The target is a Wzt C-terminal domain-containing protein from unclassified Candidatus Rokubacteria.

Target sequence: MLKAMLVCDLVIREEGTRKVSLIGVTHRISASRFPTTTRTLGVYAALTDALGAYRMRLDLTRLEDPTVTEQVGDLTVVFHDRNSLGEVTFDLSDLVLERPGTYQFRLRSDERVVGIVSLDVVQSLQAGGGP

Starting binder sequence: MLYELYFAPVELVDENGNPVTMIFGITDEPEILTEEEVRERFSKIIKEANEETGKKYKPKNVIEAVLKQ

Predicted complex (target, then binder):
Amino acid sequence: MLKAMLVCDLVIREEGTRKVSLIGVTHRISASRFPTTTRTLGVYAALTDALGAYRMRLDLTRLEDPTVTEQVGDLTVVFHDRNSLGEVTFDLSDLVLERPGTYQFRLRSDERVVGIVSLDVVQSLQAGGGP
Amino acid sequence: MLYELYFAPVELVDENGNPVTMIFGITDEPEILTEEEVRERFSKIIKEANEETGKKYKPKNVIEAVLKQ
Repeated sequence: MLKAMLVCDLVIREEGTRKVSLIGVTHRISASRFPTTTRTLGVYAALTDALGAYRMRLDLTRLEDPTVTEQVGDLTVVFHDRNSLGEVTFDLSDLVLERPGTYQFRLRSDERVVGIVSLDVVQSLQAGGGP
Repeated sequence: MLYELYFAPVELVDENGNPVTMIFGITDEPEILTEEEVRERFSKIIKEANEETGKKYKPKNVIEAVLKQ
């Protein structure tokens, strides 16, 4: 069962404790020009009542053209205790966003969508204006 | 979408003064930490985040763990 799904600028995993911190949790990013490339972007999901090994895939879709779907992450996680928090993190480097729009990250376990989080990508005005 | 997490969100500021949300040290069990332990971990995380992103995040408030109970 999904407890949380978040988009952030960066996922930090601490040495020693191995705990996760999320930097720059957001639902919106801005760029003055497109295509734009995010240097870092993180997707975090927390699940409960999950036990065993799961192959997790993360898809990205722009809702304005949902026929174009990109797999942006693929990993296997093992959950040892269904009463504990199960964490899935994706570190996305150099993600290219072709257009502004309403994007959705969709977390899949096999064929099932187990979580969705939206990201609004907006075009901002450039400082100083154009040519 | 936000769900209930075990640690409270923390507010940072970026180099332009814009608020930035951080979720610090996510855990399914509460930790009891001294103020010094909180400050040290927080500083280390922010330093790493600034190095990785090339940004200049600064804490707006100090996280207070068990010491403010």

All structures and outcomes here are computed predictions, not experimental measurements.

## Round 1: T21Q

What does T21Q do in the binder's second strand?

Result: By the model, binding is about as likely as before. Glutamine loses threonine's side-chain contact with target V25 but keeps the backbone hydrogen bonds to target G24 and V25, which probably matter more here. The starting design remains the running best.

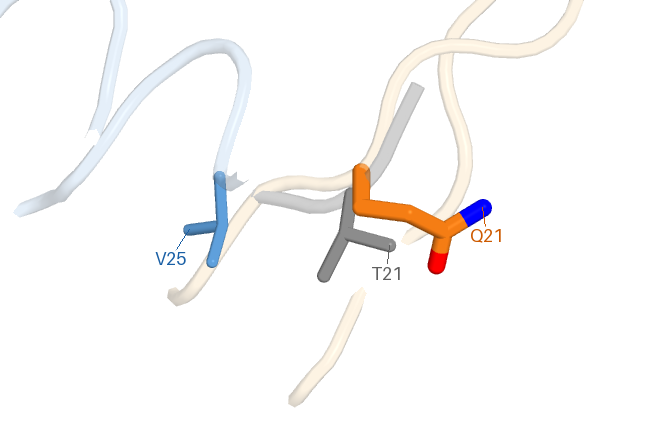
T21Q beside target V25, with the old side chain gray, the new one orange and target residues blue. Here and below, any dashes link polar atoms that lie close in one sampled model; a bond that most other predictions lack is treated as absent in the text.

## Round 2: A49F

How does A49F, in the binder's second helix, fare?

Result: The model finds this variant far less likely to bind. Alanine rests against target I23, while phenylalanine also reaches target D9 and L10. The ring probably crowds a tight space despite adding contacts. The change is dropped.

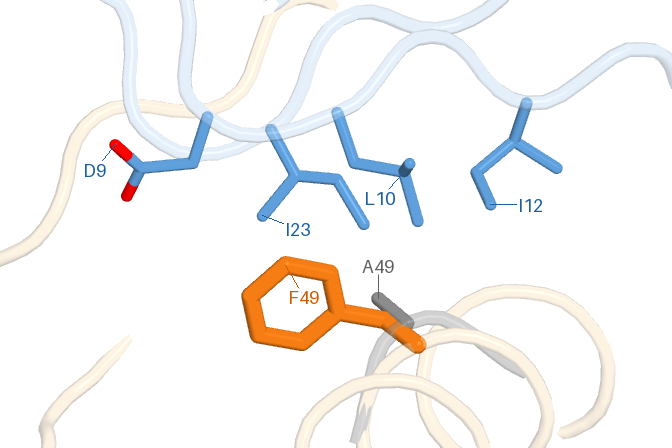
A49F with target D9, L10, I12 and I23.

## Round 3: A49E

What about a charge at the same position, A49E?

Result: Binding becomes much less likely, by the model, which cannot place this variant reliably on the target. Glutamate is larger than alanine, and its charge would be costly to bury against the nonpolar target I23. Alanine stays.

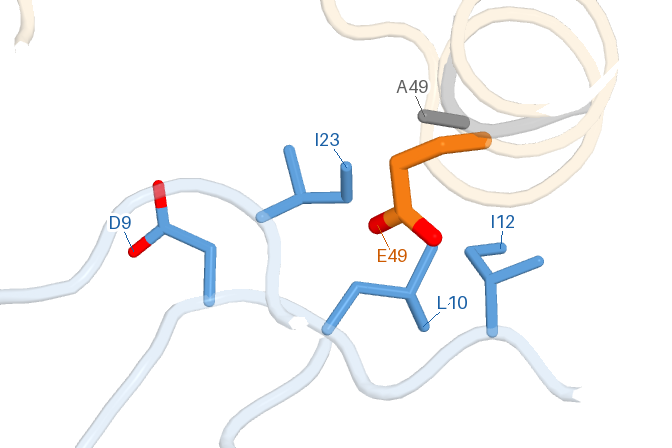
A49E, laid onto the earlier design's pose, with target D9, L10, I12 and I23.

## Round 4: I26V

What follows from shortening a side chain in the binder's second strand with I26V?

Result: The variant is less likely to bind, by the model. Valine keeps the backbone hydrogen bond to target V20 and the contact with target Y44 but no longer reaches target L22, suggesting an underfilled space. Binder Y57 also loses its hydrogen bond to target D9. Isoleucine is retained.

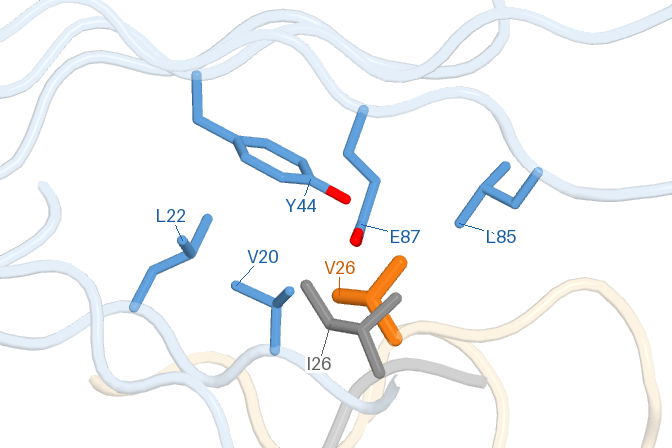
I26V with target V20, L22, Y44, L85 and E87.

## Round 5: I45M

How does I45M affect the binder's second helix?

Result: The modelled likelihood of binding hardly moves. Isoleucine lies against target I12, E14 and S21, and the flexible methionine keeps only E14. New backbone hydrogen bonds to target K19 and V20 may offset bonds lost at target R39 and L85. The running best is unchanged.

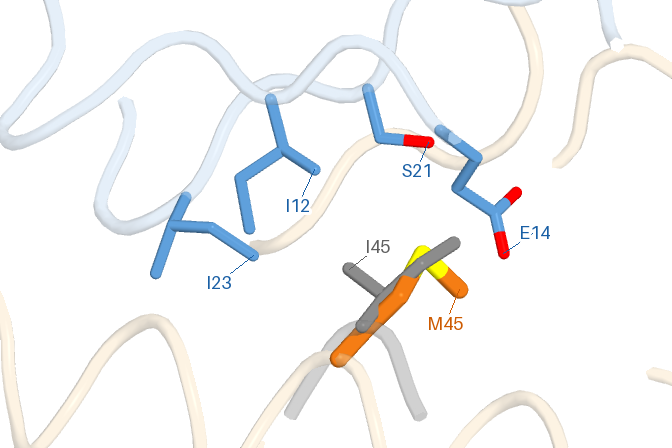
I45M with target I12, E14, S21 and I23.

## Round 6: A49P

What happens with A49P in the same helix?

Result: By the model, the binder is far less likely to bind. Proline touches target L10 and I12 as well as I23, but binder E48 and E52 lose their hold on those first two residues. Proline is bulkier than alanine and lacks the backbone NH a helix uses, so it may distort this segment. It is discarded.

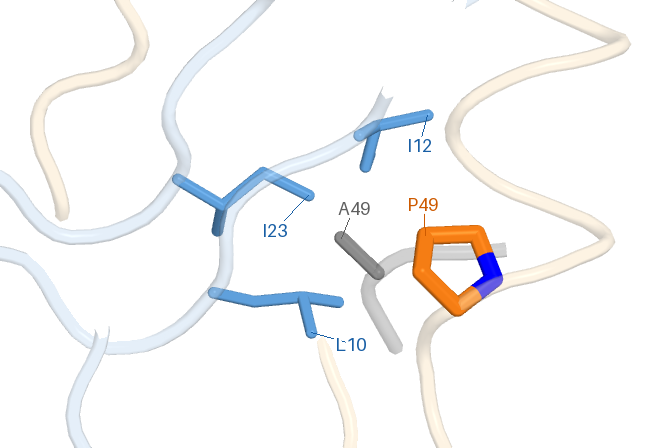
A49P with target L10, I12 and I23.

## Round 7: F24V

What does F24V do in the binder's second strand?

Result: The predicted chance of binding falls sharply, and no dependable bound arrangement emerges. Phenylalanine only grazes target V20 and S21, so direct contacts explain little. Its ring may instead support the binder's own structure. Phenylalanine stays.

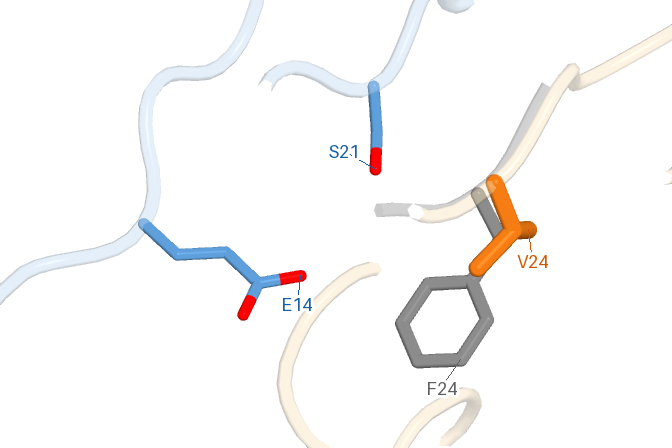
F24V with target E14 and S21.

## Round 8: R41A

What comes of removing a charge from the binder's second helix with R41A?

Result: The model rates binding as less likely. Arginine forms a salt bridge with target E14, which alanine scarcely reaches. That pairing appears to outweigh any repulsion between arginine and the nearby target K19. The change is not kept.

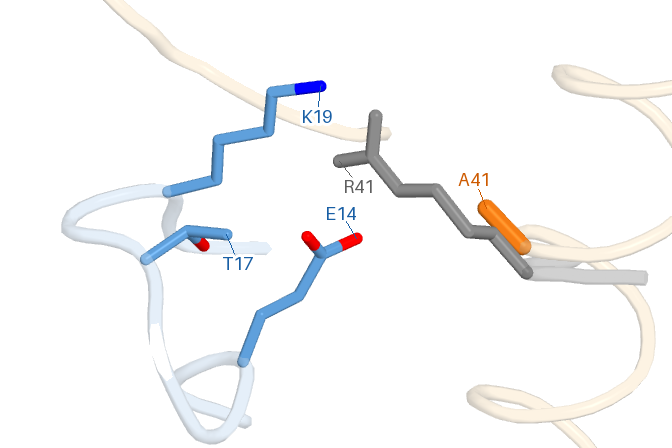
R41A with target E14, T17 and K19.

## Round 9: Y6N

How does Y6N, in the binder's first helix, fare?

Result: This variant is less likely to bind, by the model. Neither residue touches the target consistently, yet binder D28 loses its hydrogen bond and contact with target L85. The effect seems indirect, perhaps because tyrosine helps position that loop. Tyrosine remains.

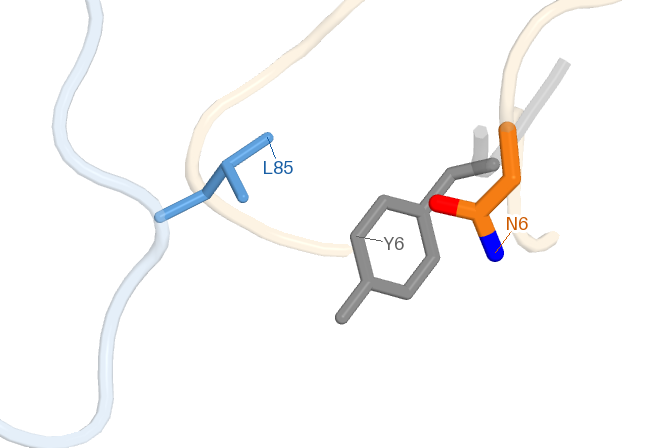
Y6N near target L85.

## Round 10: F24Y

What does adding a hydroxyl to the binder's ring with F24Y do?

Result: Binding is less likely, according to the model. Where phenylalanine brushed target V20 and S21, tyrosine leans on target K19. Binder D28 lets go of target L85, and binder I45 of target I12, so the hydroxyl may shift the surrounding fit. The starting design is still the running best.

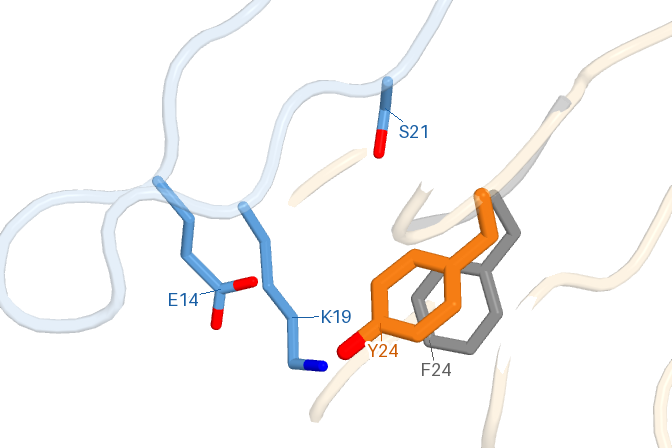
F24Y with target E14, K19 and S21.

## Round 11: D28L

What is the effect of D28L in the loop after the binder's second strand?

Result: The modelled chance of binding goes down. Leucine still touches target L85 but cannot make aspartate's hydrogen bond to its backbone, a plausible reason for the drop. The bond from binder Y57 to target D9 also disappears. Aspartate is kept.

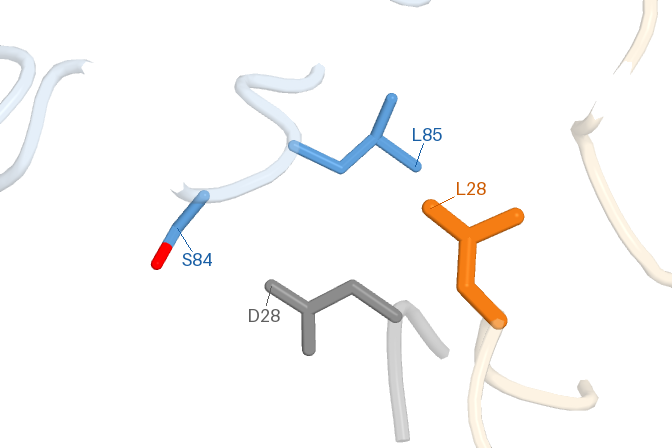
D28L with target S84 and L85.

## Round 12: E52R

What follows from reversing a charge in the binder's second helix with E52R?

Result: The variant is more likely to bind, by the model. Both side chains lie against target L10, and binder Y3 gains a contact with target T48. These contacts do not clearly explain the gain, though a positive charge may suit a region that includes the acidic target D9. E52R is carried forward as the running best.

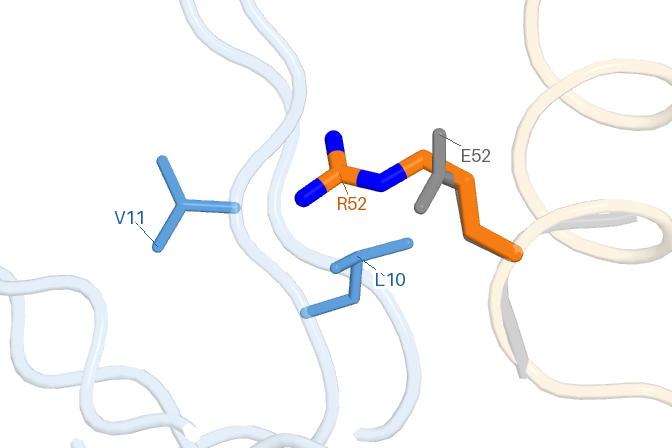
E52R with target L10 and V11.

## Round 13: M22L

How does M22L fare in the binder's second strand?

Result: Against the new running best, the model finds binding far less likely. Leucine touches target I23 as methionine does, but binder R41 loses target T17 and binder I45 loses target I12. The branched side chain may fit less well and displace the second helix. Methionine stays.

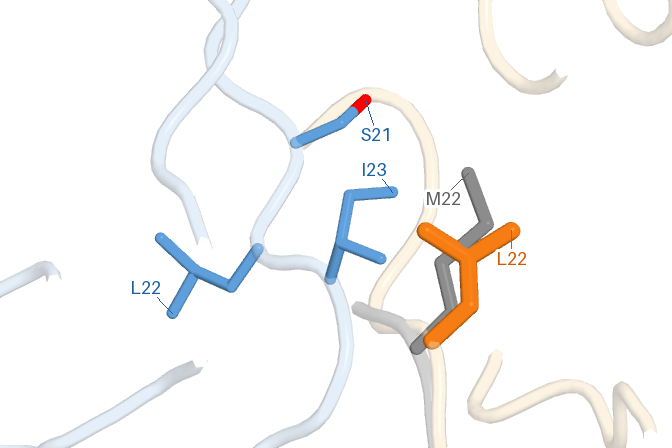
M22L with target S21, L22 and I23.

## Round 14: I26L

What does moving a side-chain branch with I26L do to the binder?

Result: It is much less likely to bind, by the model. Leucine preserves the backbone bond to target V20 and the contacts with target L22 and Y44, and now also presses against V20. However, binder Y3, L5 and R41 lose target T48, L85 and T17, respectively. Since valine also fell short, isoleucine's particular length and shape seem to matter, and it remains.

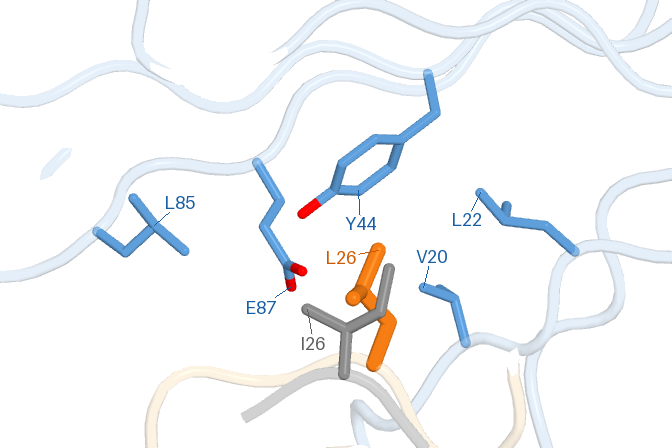
I26L with target V20, L22, Y44, L85 and E87.

## Round 15: F24Y with R52 present

How does F24Y behave now that the binder carries R52?

Result: The predicted likelihood of binding drops steeply. Like phenylalanine, tyrosine only skims target V20 and S21, and it now also brushes target E14 and K19. Binder D28 again loses its hydrogen bond to target L85, and binder Y3 and L5 lose contacts too, consistent with a disturbed fit. The change is set aside.

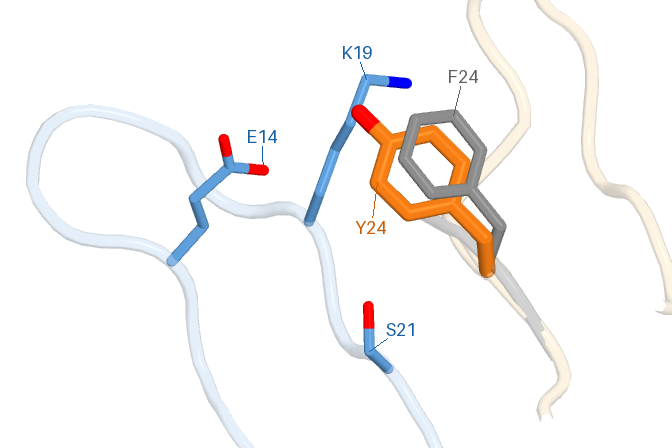
F24Y with target E14, K19 and S21.

## Round 16: G54A

What happens with G54A in the loop after the binder's second helix?

Result: By the model, binding becomes far less likely. Both residues make only slight contact with target R39, but neighboring binder T53 loses its backbone hydrogen bond to that residue. Glycine may permit a turn that alanine would strain, and it is retained.

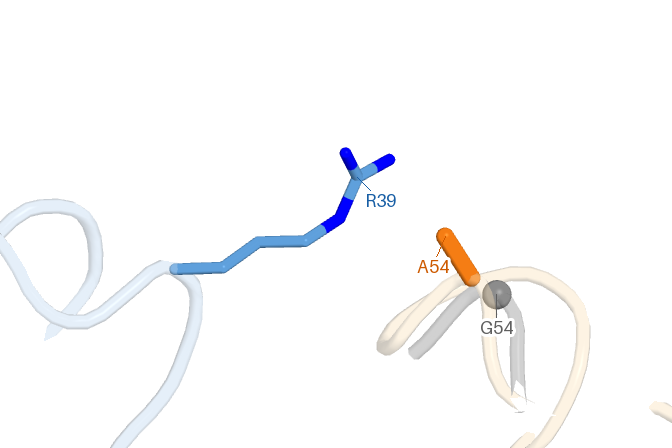
G54A near target R39.

## Round 17: G25D

What does introducing an acid into the binder's second strand with G25D do?

Result: The model judges this variant much less likely to bind. Aspartate keeps glycine's backbone hydrogen bond to target S21 and adds a salt bridge with target K19 and a backbone bond to target V20. Meanwhile, binder L5 loses its contact with target L85, and binder D28 its hydrogen bond there. Making room for a side chain may cost more than the local gains return. Glycine stays.

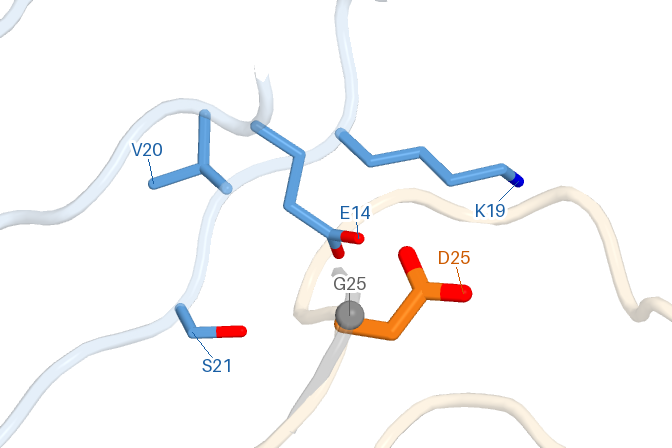
G25D with target E14, K19, V20 and S21.

## Round 18: D28I

How does the binder's loop respond to D28I?

Result: The variant is far less likely to bind, by the model. Isoleucine gives up the hydrogen bond to the backbone of target L85 and only brushes target S84 and L85. Binder Y3, R41 and I45 also lose contacts. As with leucine, a nonpolar side chain seems unable to replace this polar anchor, so aspartate remains.

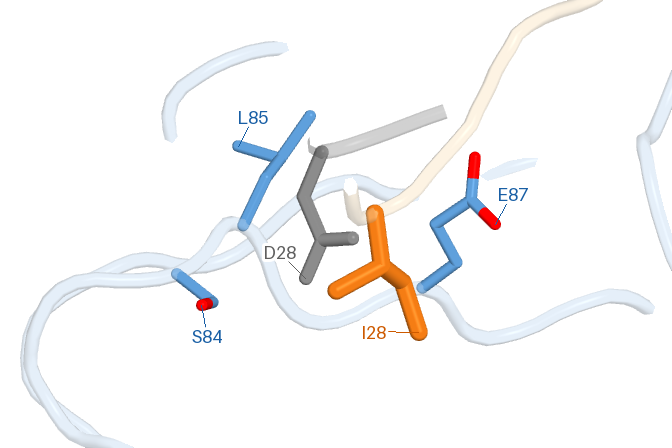
D28I with target S84, L85 and E87, the old binder laid onto the new pose.

## Round 19: I23K

What comes of placing lysine in the binder's second strand with I23K?

Result: The binder is more likely to bind, by the model. Lysine keeps isoleucine's backbone bond and contact with target L22 and also reaches target L6 and V25, probably using its long hydrocarbon stem. Binder Y3 moves from target T48 to A4, and binder Y6 meets target L85 and E87. Binder L5 loses target L85, and binder I26 loses its backbone bond to target V20. I23K joins the running best.

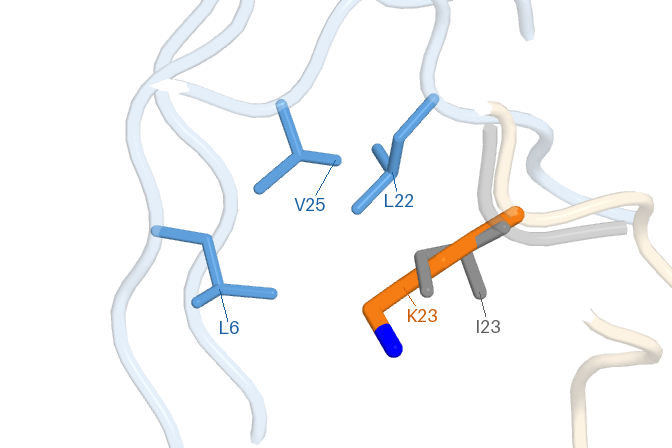
I23K with target L6, L22 and V25.

## The final design

The best design overall carries E52R and I23K. By the model, it is far more likely to bind than the starting design, and its interface is predicted with confidence.

Final binder sequence: MLYELYFAPVELVDENGNPVTMKFGITDEPEILTEEEVRERFSKIIKEANERTGKKYKPKNVIEAVLKQ

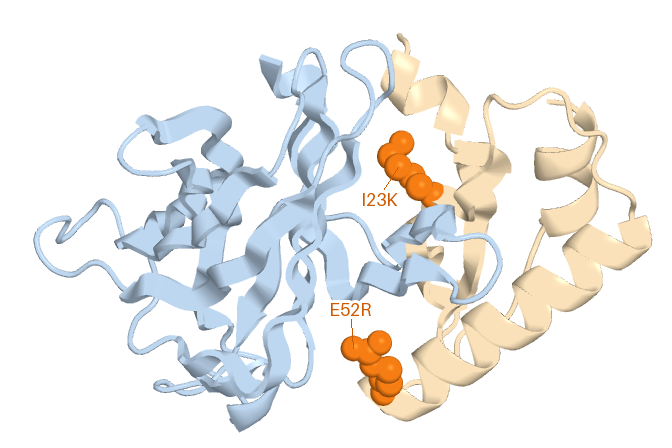
The whole final complex, with the target pale blue, the binder pale orange and the side chains that differ from the start as orange spheres.

## What this target wants

The predictions favor a binder strand that hydrogen-bonds along target S21 to V25 through the backbones of binder positions 21, 23 and 25. Position 21 accepts threonine or glutamine. Position 23 does better with lysine, long enough to span target L6, L22 and V25. Binder M22 against target I23, the plain ring of F24, the absent side chain of G25 and the shape of I26 are all preferred over the alternatives tried.

Along the binder's second helix, the model favors arginine at 41, paired with target E14, and at 52, which in the final design lies against target L10, bonds to target R39 and forms a salt bridge with target D91. Position 45 takes isoleucine or methionine, while 49 is best left as a small alanine against target I23. Binder Y6, D28 and G54 are also worth keeping, although the roles of all three may be partly structural and D28 is not among the final design's contacts.

The predictions argue against bulk, charge or proline at binder position 49, nonpolar replacements at 28, and replacing the glycines at 25 and 54. Extra local contacts are a poor guide, since several changes gain them yet leave the binder less likely to bind in the model.